# Tuning a nanobody against a DUF86 domain-containing protein

The target is a DUF86 domain-containing protein: MRADTQLLDDVLAASAAIESHLTRGTLADGLVFDAVRVRLSEIGEAVKDIDPTLLANEPDIPWIDVARMRDHLAHRYFDTDHAIVSATVEYDLPPLIAAVQRLKTSGQN

The starting nanobody, numbered sequentially along its chain, is: QLQLVESGGGLVQAGGSMRLSCAASRNIDAYHVGWHRQAPGKQRELVAKIFLDDTDYADSVKGRFTISRDNTKNTVYLQMNSLKVEDTAVYYCAAGLGFRLGSYWGQGTQVTVSS

Predicted structure:
């Protein structure tokens, strides 16, 4: 049985991998960029499977857009993908991580 | 710094149509762009948003409103058809990079639908 707790942990693990990739270089490096993009796509895929009623406890996170990440990061718009990845890592990932941590804690009750 | 300017609002009869424009001060290809509205005494609500090839609509406007963009003009449009009195509100354009829709806001344009 795949539990929401495991899916939340998968999001945190992918986030930690992003941080690790960024210790090795910057998003200007094509290998680092591609690795980070893969991890963001993994976050999106994990979020697709989480119970929406649990996610509704964190309404400030646009979970629908998070779930669409893989489709949004398909190589249709090279410069656009770089802007999306950079902004997501810089601005969106920290509040997403905090929200996921809160969901894990609430779920213990 | 991104600036957004709405235009196209005004007075319209119920059943009529109107198109709103949101002109951006620079390229917005990578931005989520959306229209919110706030009727008197109500909370601001998302009406429509566009990001890349994806559009999303509030249930109350599906089938009547269409969001679109012209990236050559850095402009997003809201075509509003079959207007109802309850569509009366101030309409705001909002934009953001990543997931942060609403990092930048226009000053709003009034739409008034009379019966």
């Amino acid at each position: 049985m795949r539990a929401d707790t495991q899916l939340l942990d998968d999001v945190l693990a992918a986030s930690a991998a992003i941080e690790s990739h960024l210790t090795r270089g910057t998003l200007a490096d094509g290998l680092v960029f591609d690795a980070v993009r893969v991890r963001l796509s993994e976050i999106g895929e994990a979020v697709k499977d989480i119970d929406p009623t649990l996610l509704a406890n964190e309404p400030d996170i646009p979970w629908i857009d998070v779930a669409r990440m893989r489709d949004h990061l398909a190589h249709r718009y090279f410069d656009t993908d770089h802007a999306i990845v950079s902004a997501t890592v810089e601005y969106d990932l920290p509040p997403l991580i905090a929200a996921v941590q809160r969901l894990k804690t609430s779920g213990q009750n | 710094q991104l600036q957004l300017v709405e235009s196209g609002g005004g007075l319209v009869q119920a059943g009529g149509s109107m198109r709103l424009s949101c002109a951006a001060s620079r390229n917005i290809d990578a931005y989520h762009v959306g229209w919110h509205r706030q009727a008197p005494g109500k909370q601001r609500e998302l009406v429509a948003k566009i990001f890349l090839d994806d559009t999303d609509y509030a249930d109350s406007v599906k089938g009547r409103f269409t969001i679109s963009r012209d990236n050559t003009k850095n402009t997003v449009y809201l075509q509003m058809n079959s207007l109802k009195v309850e569509d009366t509100a101030v309409y705001y354009c909002a934009a953001g990079l990543g997931f942060r829709l609403g990092s930048y806001w226009g000053q709003g344009t009034q739409v008034t639908v009379s019966s």

All structures and binding outcomes here are computed predictions, and none has been measured.

## Candidate 1: Phe99Leu

The binder's Phe99, in CDR3, rests against target Pro62, Asp65, Val66, Met69 and Asp92, and its backbone hydrogen-bonds to Asp92. For the Phe99Leu variant, predicted binding improves, and it becomes the working design.

Leu99 keeps the hydrogen bond, leaves Pro62 and Val66, and reaches target Thr88. Next door, binder Arg100 trades target Tyr91 for Pro62 and a salt bridge with Asp92. The smaller hydrophobic side chain may let the loop settle more comfortably.

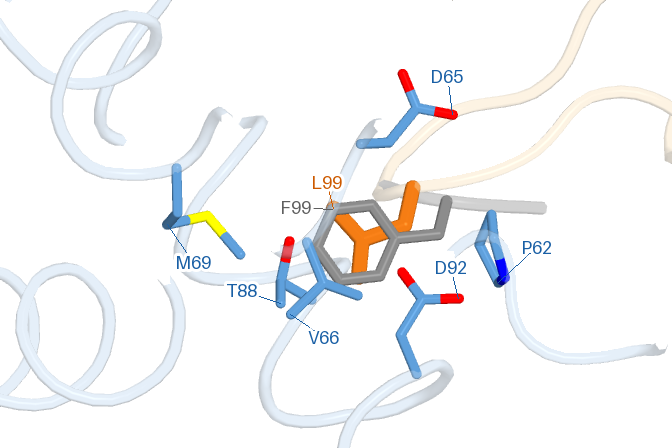
Phe99Leu, with the old side chain gray, the new one orange, and target residues including Asp65, Met69 and Asp92 blue. Throughout, dashed lines are the polar contacts of just the one model drawn; some don't hold up in repeat predictions, and the text doesn't count them.

## Candidate 2: Leu99Phe + Arg100Ser

Phenylalanine returns where Leu99 meets target Met69 and Thr88, and serine replaces the arginine paired with target Asp92. Following these swaps, the binder is predicted to hold the target less tightly.

Phe99 regains target Pro62 and Val66, but Ser100 only grazes Asp92. The recovered packing apparently cannot make up for the missing arginine.

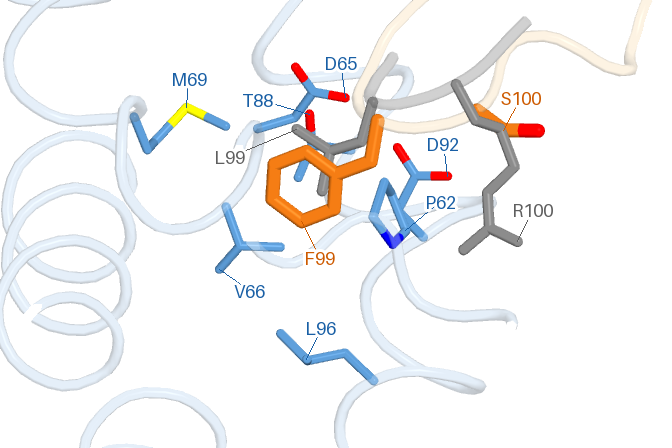
Leu99Phe + Arg100Ser beside target Pro62, Val66, Met69 and Asp92.

## Candidate 3: Arg100Ser

Here the only change is to binder Arg100, which lies against target Pro62 and pairs with Asp92. The computed result is a step back from the working design.

Ser100 hydrogen-bonds to Asp92, but a short, neutral side chain seems a poor substitute for arginine's reach and charge.

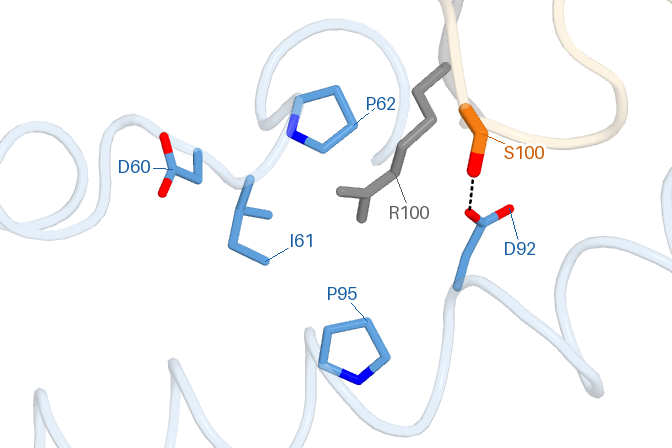
Arg100Ser near target Asp60, Pro62 and Asp92.

## Candidate 4: Phe51Lys + Asp56Tyr

In CDR2, Phe51 sits against target His72 and Ile84, while Asp56 forms a salt bridge with target Arg68 close to the like-charged Asp65. For this variant, predicted binding deteriorates sharply.

No reliable bound arrangement emerges, so there are no new contacts to read. Putting a charge in place of an aromatic ring could be costly, as could losing the salt bridge.

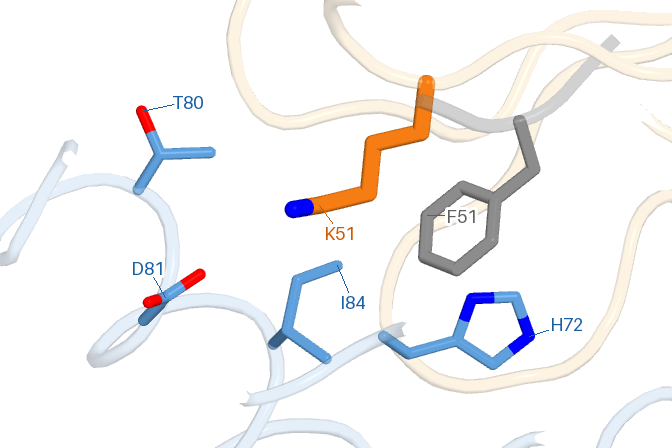
Phe51Lys with target His72, Thr80, Asp81 and Ile84.

## Candidate 5: Leu52Gly + Arg100Thr

Binder Leu52 leans on target His72, and Arg100 engages target Pro62 and Asp92. Following their swap to glycine and threonine, the binder is expected to bind far less tightly.

Its position on the target becomes uncertain. Glycine removes a hydrophobic side chain and may loosen CDR2, while threonine cannot form a salt bridge. Either could be responsible.

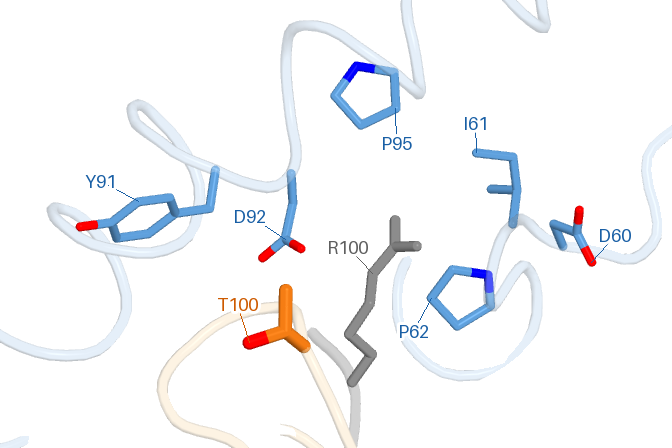
Arg100Thr, overlaid on the earlier design's pose, near target Pro62, Tyr91 and Asp92.

## Candidate 6: Asp29Glu

Asp29, in CDR1, just brushes target Thr80, and glutamate extends the same charge by one carbon. The prediction shows essentially no change from the working design, which keeps Asp29.

Glu29 skims target Tyr77 and Thr80, probably too lightly to matter. Binder Arg100 also slips off target Pro62 at no evident cost.

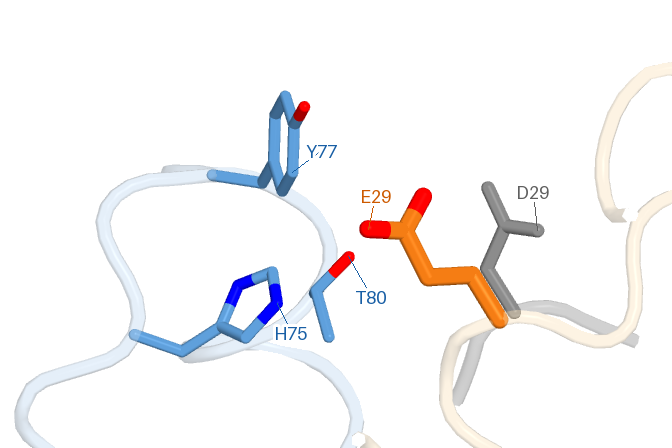
Asp29Glu beside target His75, Tyr77 and Thr80.

## Candidate 7: Asp54Arg + Gly98Ser

Binder Asp54 contacts target Arg68 and hydrogen-bonds to His72. Gly98, in CDR3, lies lightly over target Ile84, Ala87, Thr88 and Asp92. For this variant, modelled binding deteriorates severely.

The complex is too uncertain to inspect. Arginine might be repelled by Arg68, or even serine's small side chain might crowd the target helix where glycine fits.

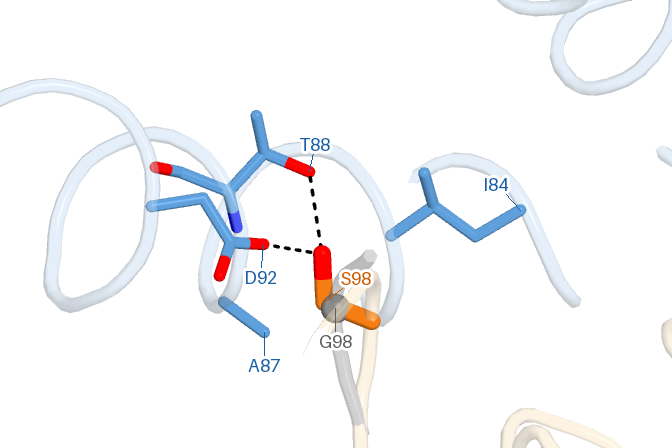
Gly98Ser facing target Ile84, Ala87, Thr88 and Asp92.

## Candidate 8: Arg100Asn

A neutral amide replaces the binder arginine that reaches target Pro62 and Asp92. Following Arg100Asn, the binder is predicted to bind less tightly.

Asn100 makes only glancing contact with Asp92. As with serine, polarity alone does not appear to be enough.

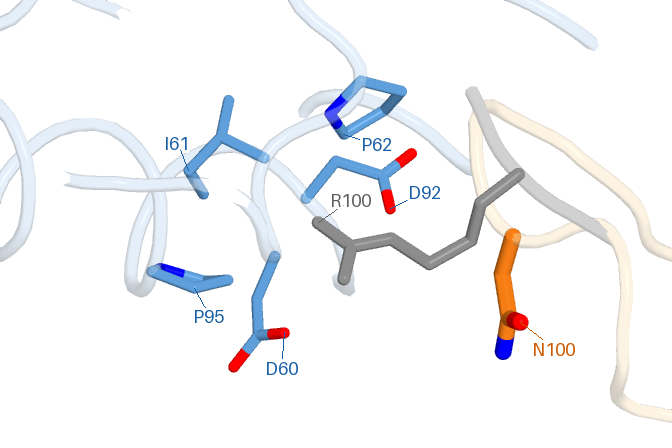
Arg100Asn among target Asp60, Pro62 and Asp92.

## Candidate 9: Arg100Leu

Leucine offers a purely hydrophobic side chain where binder Arg100 meets target Pro62 and Asp92. The computed result is a large regression from the working design.

The binder finds no convincing placement, and this time a single swap is responsible. Leucine probably suits the acidic surroundings poorly, since its side chain offers neither charge nor hydrogen bonds.

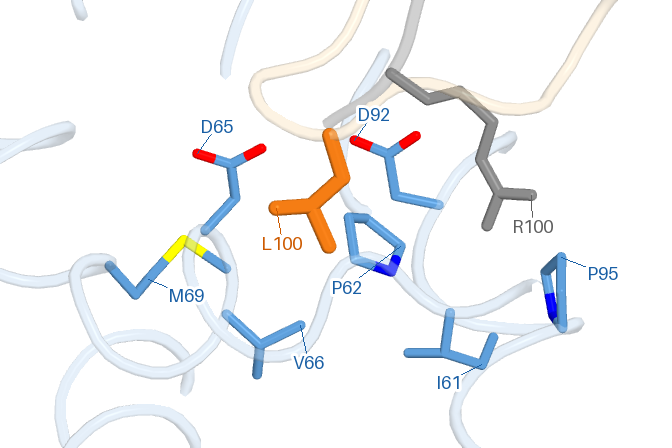
Arg100Leu with target Pro62, Asp65, Val66 and Asp92.

## Candidate 10: Ala30Arg + Leu99Phe

Ala30, in CDR1, rests on target Thr80, and Leu99 nestles against target Asp65, Met69, Thr88 and Asp92. With both enlarged, predicted binding deteriorates greatly.

No dependable complex results. Phe99 gives a defined interface in earlier designs, so crowding by Arg30 is a reasonable suspicion, though that swap is not tested alone.

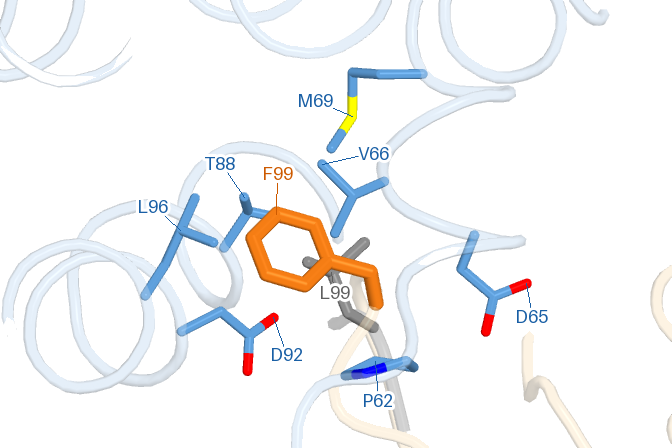
Leu99Phe against target Pro62, Val66, Met69 and Thr88.

## Candidate 11: Asp53Glu + Arg100Ser

Both binder residues form salt bridges, Asp53 with target Arg76 and Arg100 with target Asp92. Following these swaps, the binder is expected to grip less tightly.

Both bridges disappear, leaving Glu53 just within reach of target His75 and Ser100 barely at Asp92. Arg100Ser is already unfavorable alone, so the cost of the longer acid is unclear.

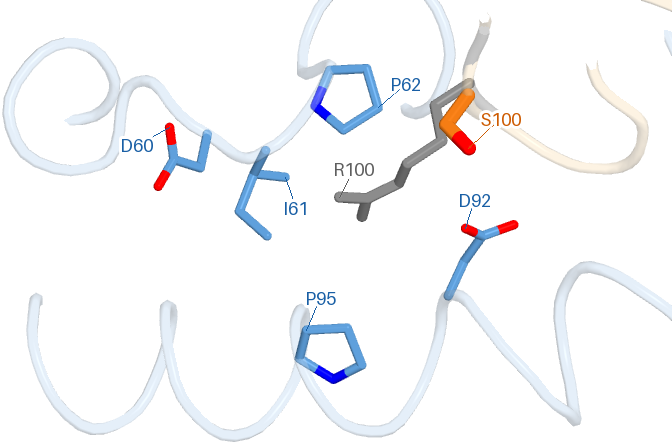
Arg100Ser alongside target Ile61, Pro62 and Asp92.

## Candidate 12: Phe51Ser + Leu99Trp

One swap removes the binder's ring from target His72 and Ile84. The other puts a large ring where leucine meets target Met69 and Thr88. For this variant, predicted binding falls steeply.

The binding geometry is unresolved. Serine may leave a gap under CDR2, and tryptophan may overfill the space under CDR3.

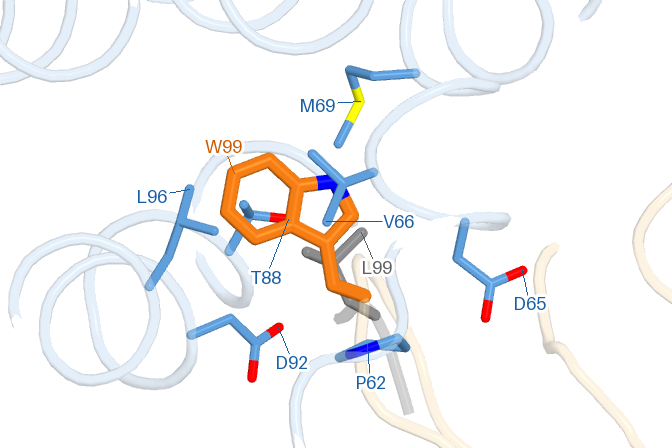
Leu99Trp amid target Val66, Met69, Thr88 and Asp92.

## Candidate 13: Leu97His + Arg100Tyr

Rings replace two CDR3 residues: Leu97, which touches target Ala87, and Arg100, the partner of target Asp92. Following these swaps, the binder is predicted to bind much more weakly.

It has no well-defined position on the target. That fits the other replacements of Arg100 and says little about histidine at 97.

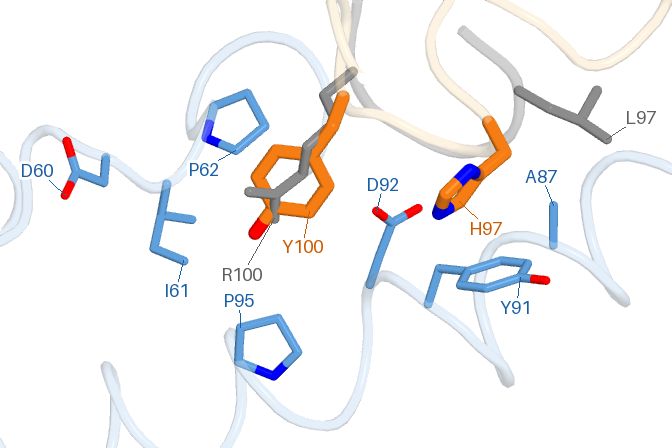
Leu97His + Arg100Tyr near target Pro62, Ala87, Tyr91 and Asp92.

## Candidate 14: Lys49Tyr + Leu97Tyr

Binder Lys49 forms a salt bridge with target Asp65, and Leu97 lies on target Ala87. With tyrosine at both positions, the modelled outcome is a major regression from the working design.

No trustworthy contacts can be read. Losing the charge pair is a plausible cause, although added bulk at either site could contribute.

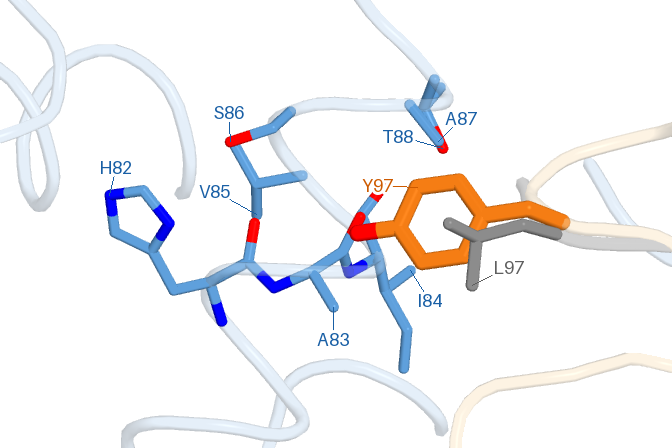
Leu97Tyr, overlaid on the earlier design's pose, beside target Ala83, Ile84 and Ala87.

## Candidate 15: Asp29Glu + His32Met

Both swaps are in CDR1, where Asp29 grazes target Thr80 and His32 sits against target Asp65. For this variant, predicted binding improves, and both swaps join Leu99 in the working design.

Met32 still contacts Asp65, and Glu29 stays peripheral. Binder Leu99 gains target Val66, Arg100 leaves target Pro62, and Lys49 comes near the like-charged target Arg68. Since Asp29Glu alone makes little difference, methionine is the likelier source of the gain, perhaps because its flexible chain fits better than a ring.

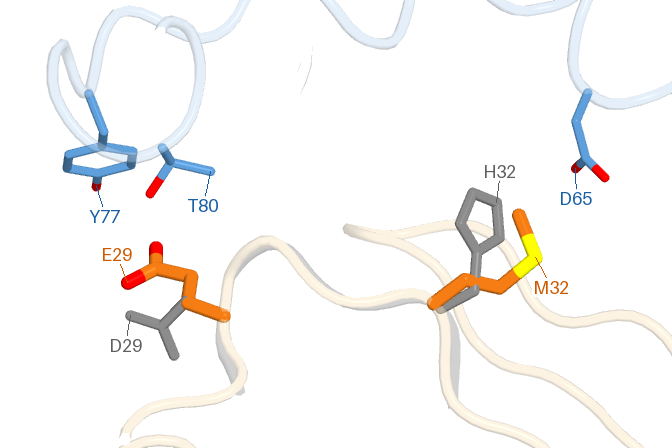
Asp29Glu + His32Met with target Asp65, Tyr77 and Thr80.

## Candidate 16: Met32His + Asp54Glu

Histidine returns in place of Met32 beside target Asp65, and the binder acid touching target Arg68 and His72 grows longer. Following these swaps, the binder is expected to bind less tightly.

His32 contacts Asp65. Glu54 keeps the His72 hydrogen bond and gains a salt bridge with Arg68, but also approaches the negative Asp65, while binder Ala30 loses its hold on target Thr80. Giving up methionine may outweigh the new bridge.

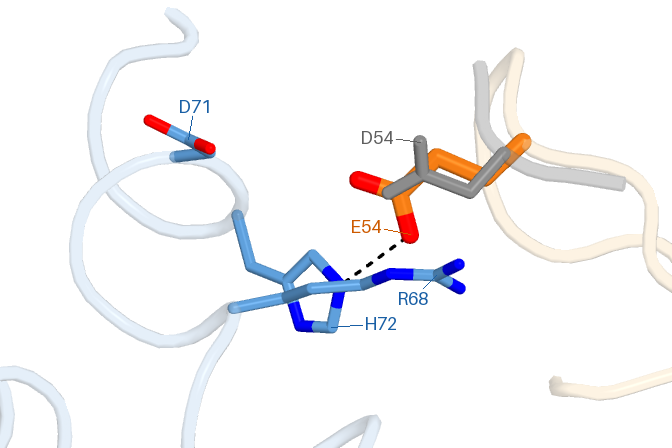
Asp54Glu next to target Arg68, Asp71 and His72.

## Candidate 17: Met32Lys + Asp56Ser

Lysine brings a positive charge to where Met32 meets target Asp65, and serine replaces the binder acid paired with target Arg68. The computed result falls short of the working design.

Lys32 forms a salt bridge with Asp65, and binder Asp54 now pairs with Arg68, but Ser56 makes no consistent contact. The cost could lie in pulling lysine out of water, in losing Asp56, or in both.

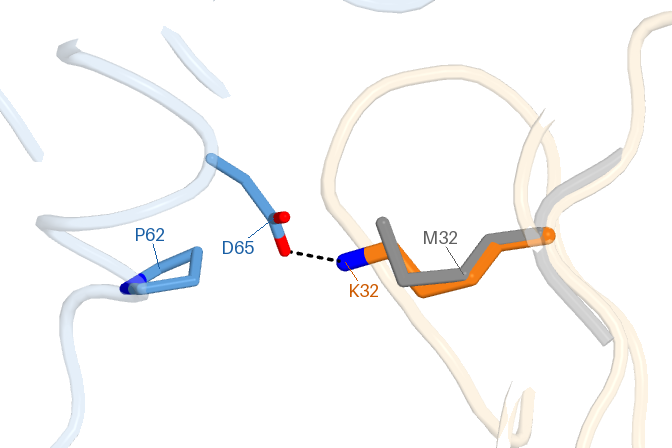
Met32Lys beside target Pro62 and Asp65.

## Candidate 18: Asp54Lys + Leu97Glu

The charge reverses at binder Asp54, which contacts target Arg68 and hydrogen-bonds to His72. Binder Leu97, by now only brushing target Ala87, becomes an acid. For this variant, predicted binding improves, and both swaps enter the working design.

Lys54 lies against Arg68 without the hydrogen bond, and Glu97 still scarcely reaches Ala87. Binder Lys49 moves away from Arg68, which may ease repulsion, but Ala30 loosens from target Thr80 and Arg100 loses its salt bridge with target Asp92. These contacts do not readily explain the gain. The result does suggest that positive charge at 54 is not enough to account for candidate 7.

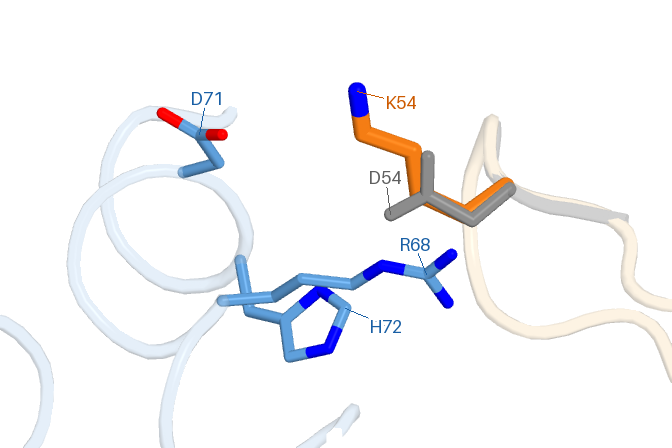
Asp54Lys with target Arg68, Asp71 and His72.

## Candidate 19: Ala30Ser + Gly98Asn

Binder Ala30 lightly touches target Thr80, Ala83 and Ile84, and Gly98 skims target Ala87, Thr88 and Asp92. Following these swaps, the binder is predicted to bind far less tightly.

No credible bound structure emerges. As in candidates 7 and 10, there may be little room for larger side chains along this target helix.

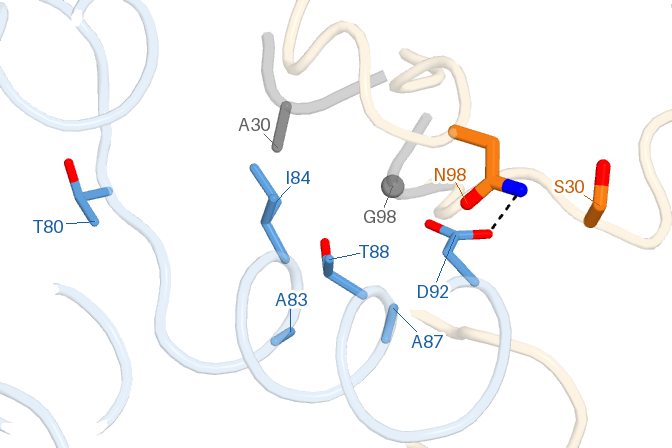
Ala30Ser + Gly98Asn along target Thr80, Ile84, Ala87 and Thr88.

## What this target wants from a binder

The best design is candidate 18, which carries Asp29Glu + His32Met + Asp54Lys + Leu97Glu + Phe99Leu. Its predicted binding is far better than the starting nanobody's, and its interface is modelled with confidence.

Its sequence is: QLQLVESGGGLVQAGGSMRLSCAASRNIEAYMVGWHRQAPGKQRELVAKIFLDKTDYADSVKGRFTISRDNTKNTVYLQMNSLKVEDTAVYYCAAGEGLRLGSYWGQGTQVTVSS

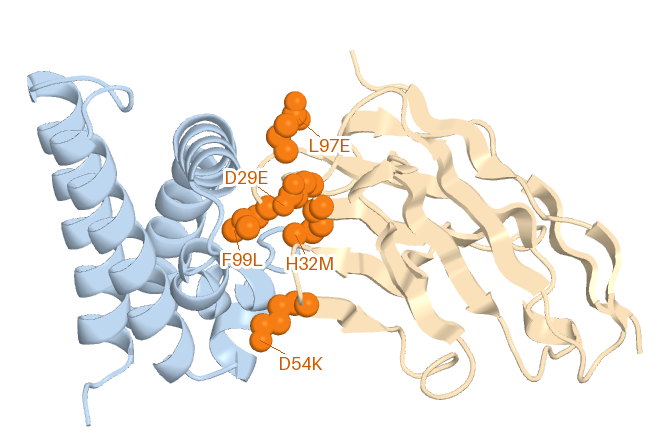
The final complex, with the target pale blue, the binder pale orange and the changed side chains as orange spheres.

The predictions favor hydrophobic side chains of the right size. Binder Leu99 covers target Val66 and Met69 while its backbone hydrogen-bonds to Asp92, and it does better than phenylalanine. Binder Phe51 and Leu52 cover target His72 and Ile84. At position 32, against target Asp65, designs with methionine outperform those with histidine or lysine.

They also favor keeping the charged residues around these patches: binder Lys49 for target Asp65, binder Asp56 for target Arg68, and arginine at 100. Every candidate that replaces Arg100 fares worse. In the final complex it lies against target Tyr91 with no salt bridge, so its length and packing may matter along with its charge. Lys54 and Glu97 are favored as a pair, for unclear reasons, and either acid serves at 29.

The predictions argue most directly against replacing Arg100, especially with leucine. On the evidence of paired swaps only, they also discourage enlarging binder Ala30 or Gly98, stripping the hydrophobic side chains from 51 and 52, and removing the charges at 49 and 56.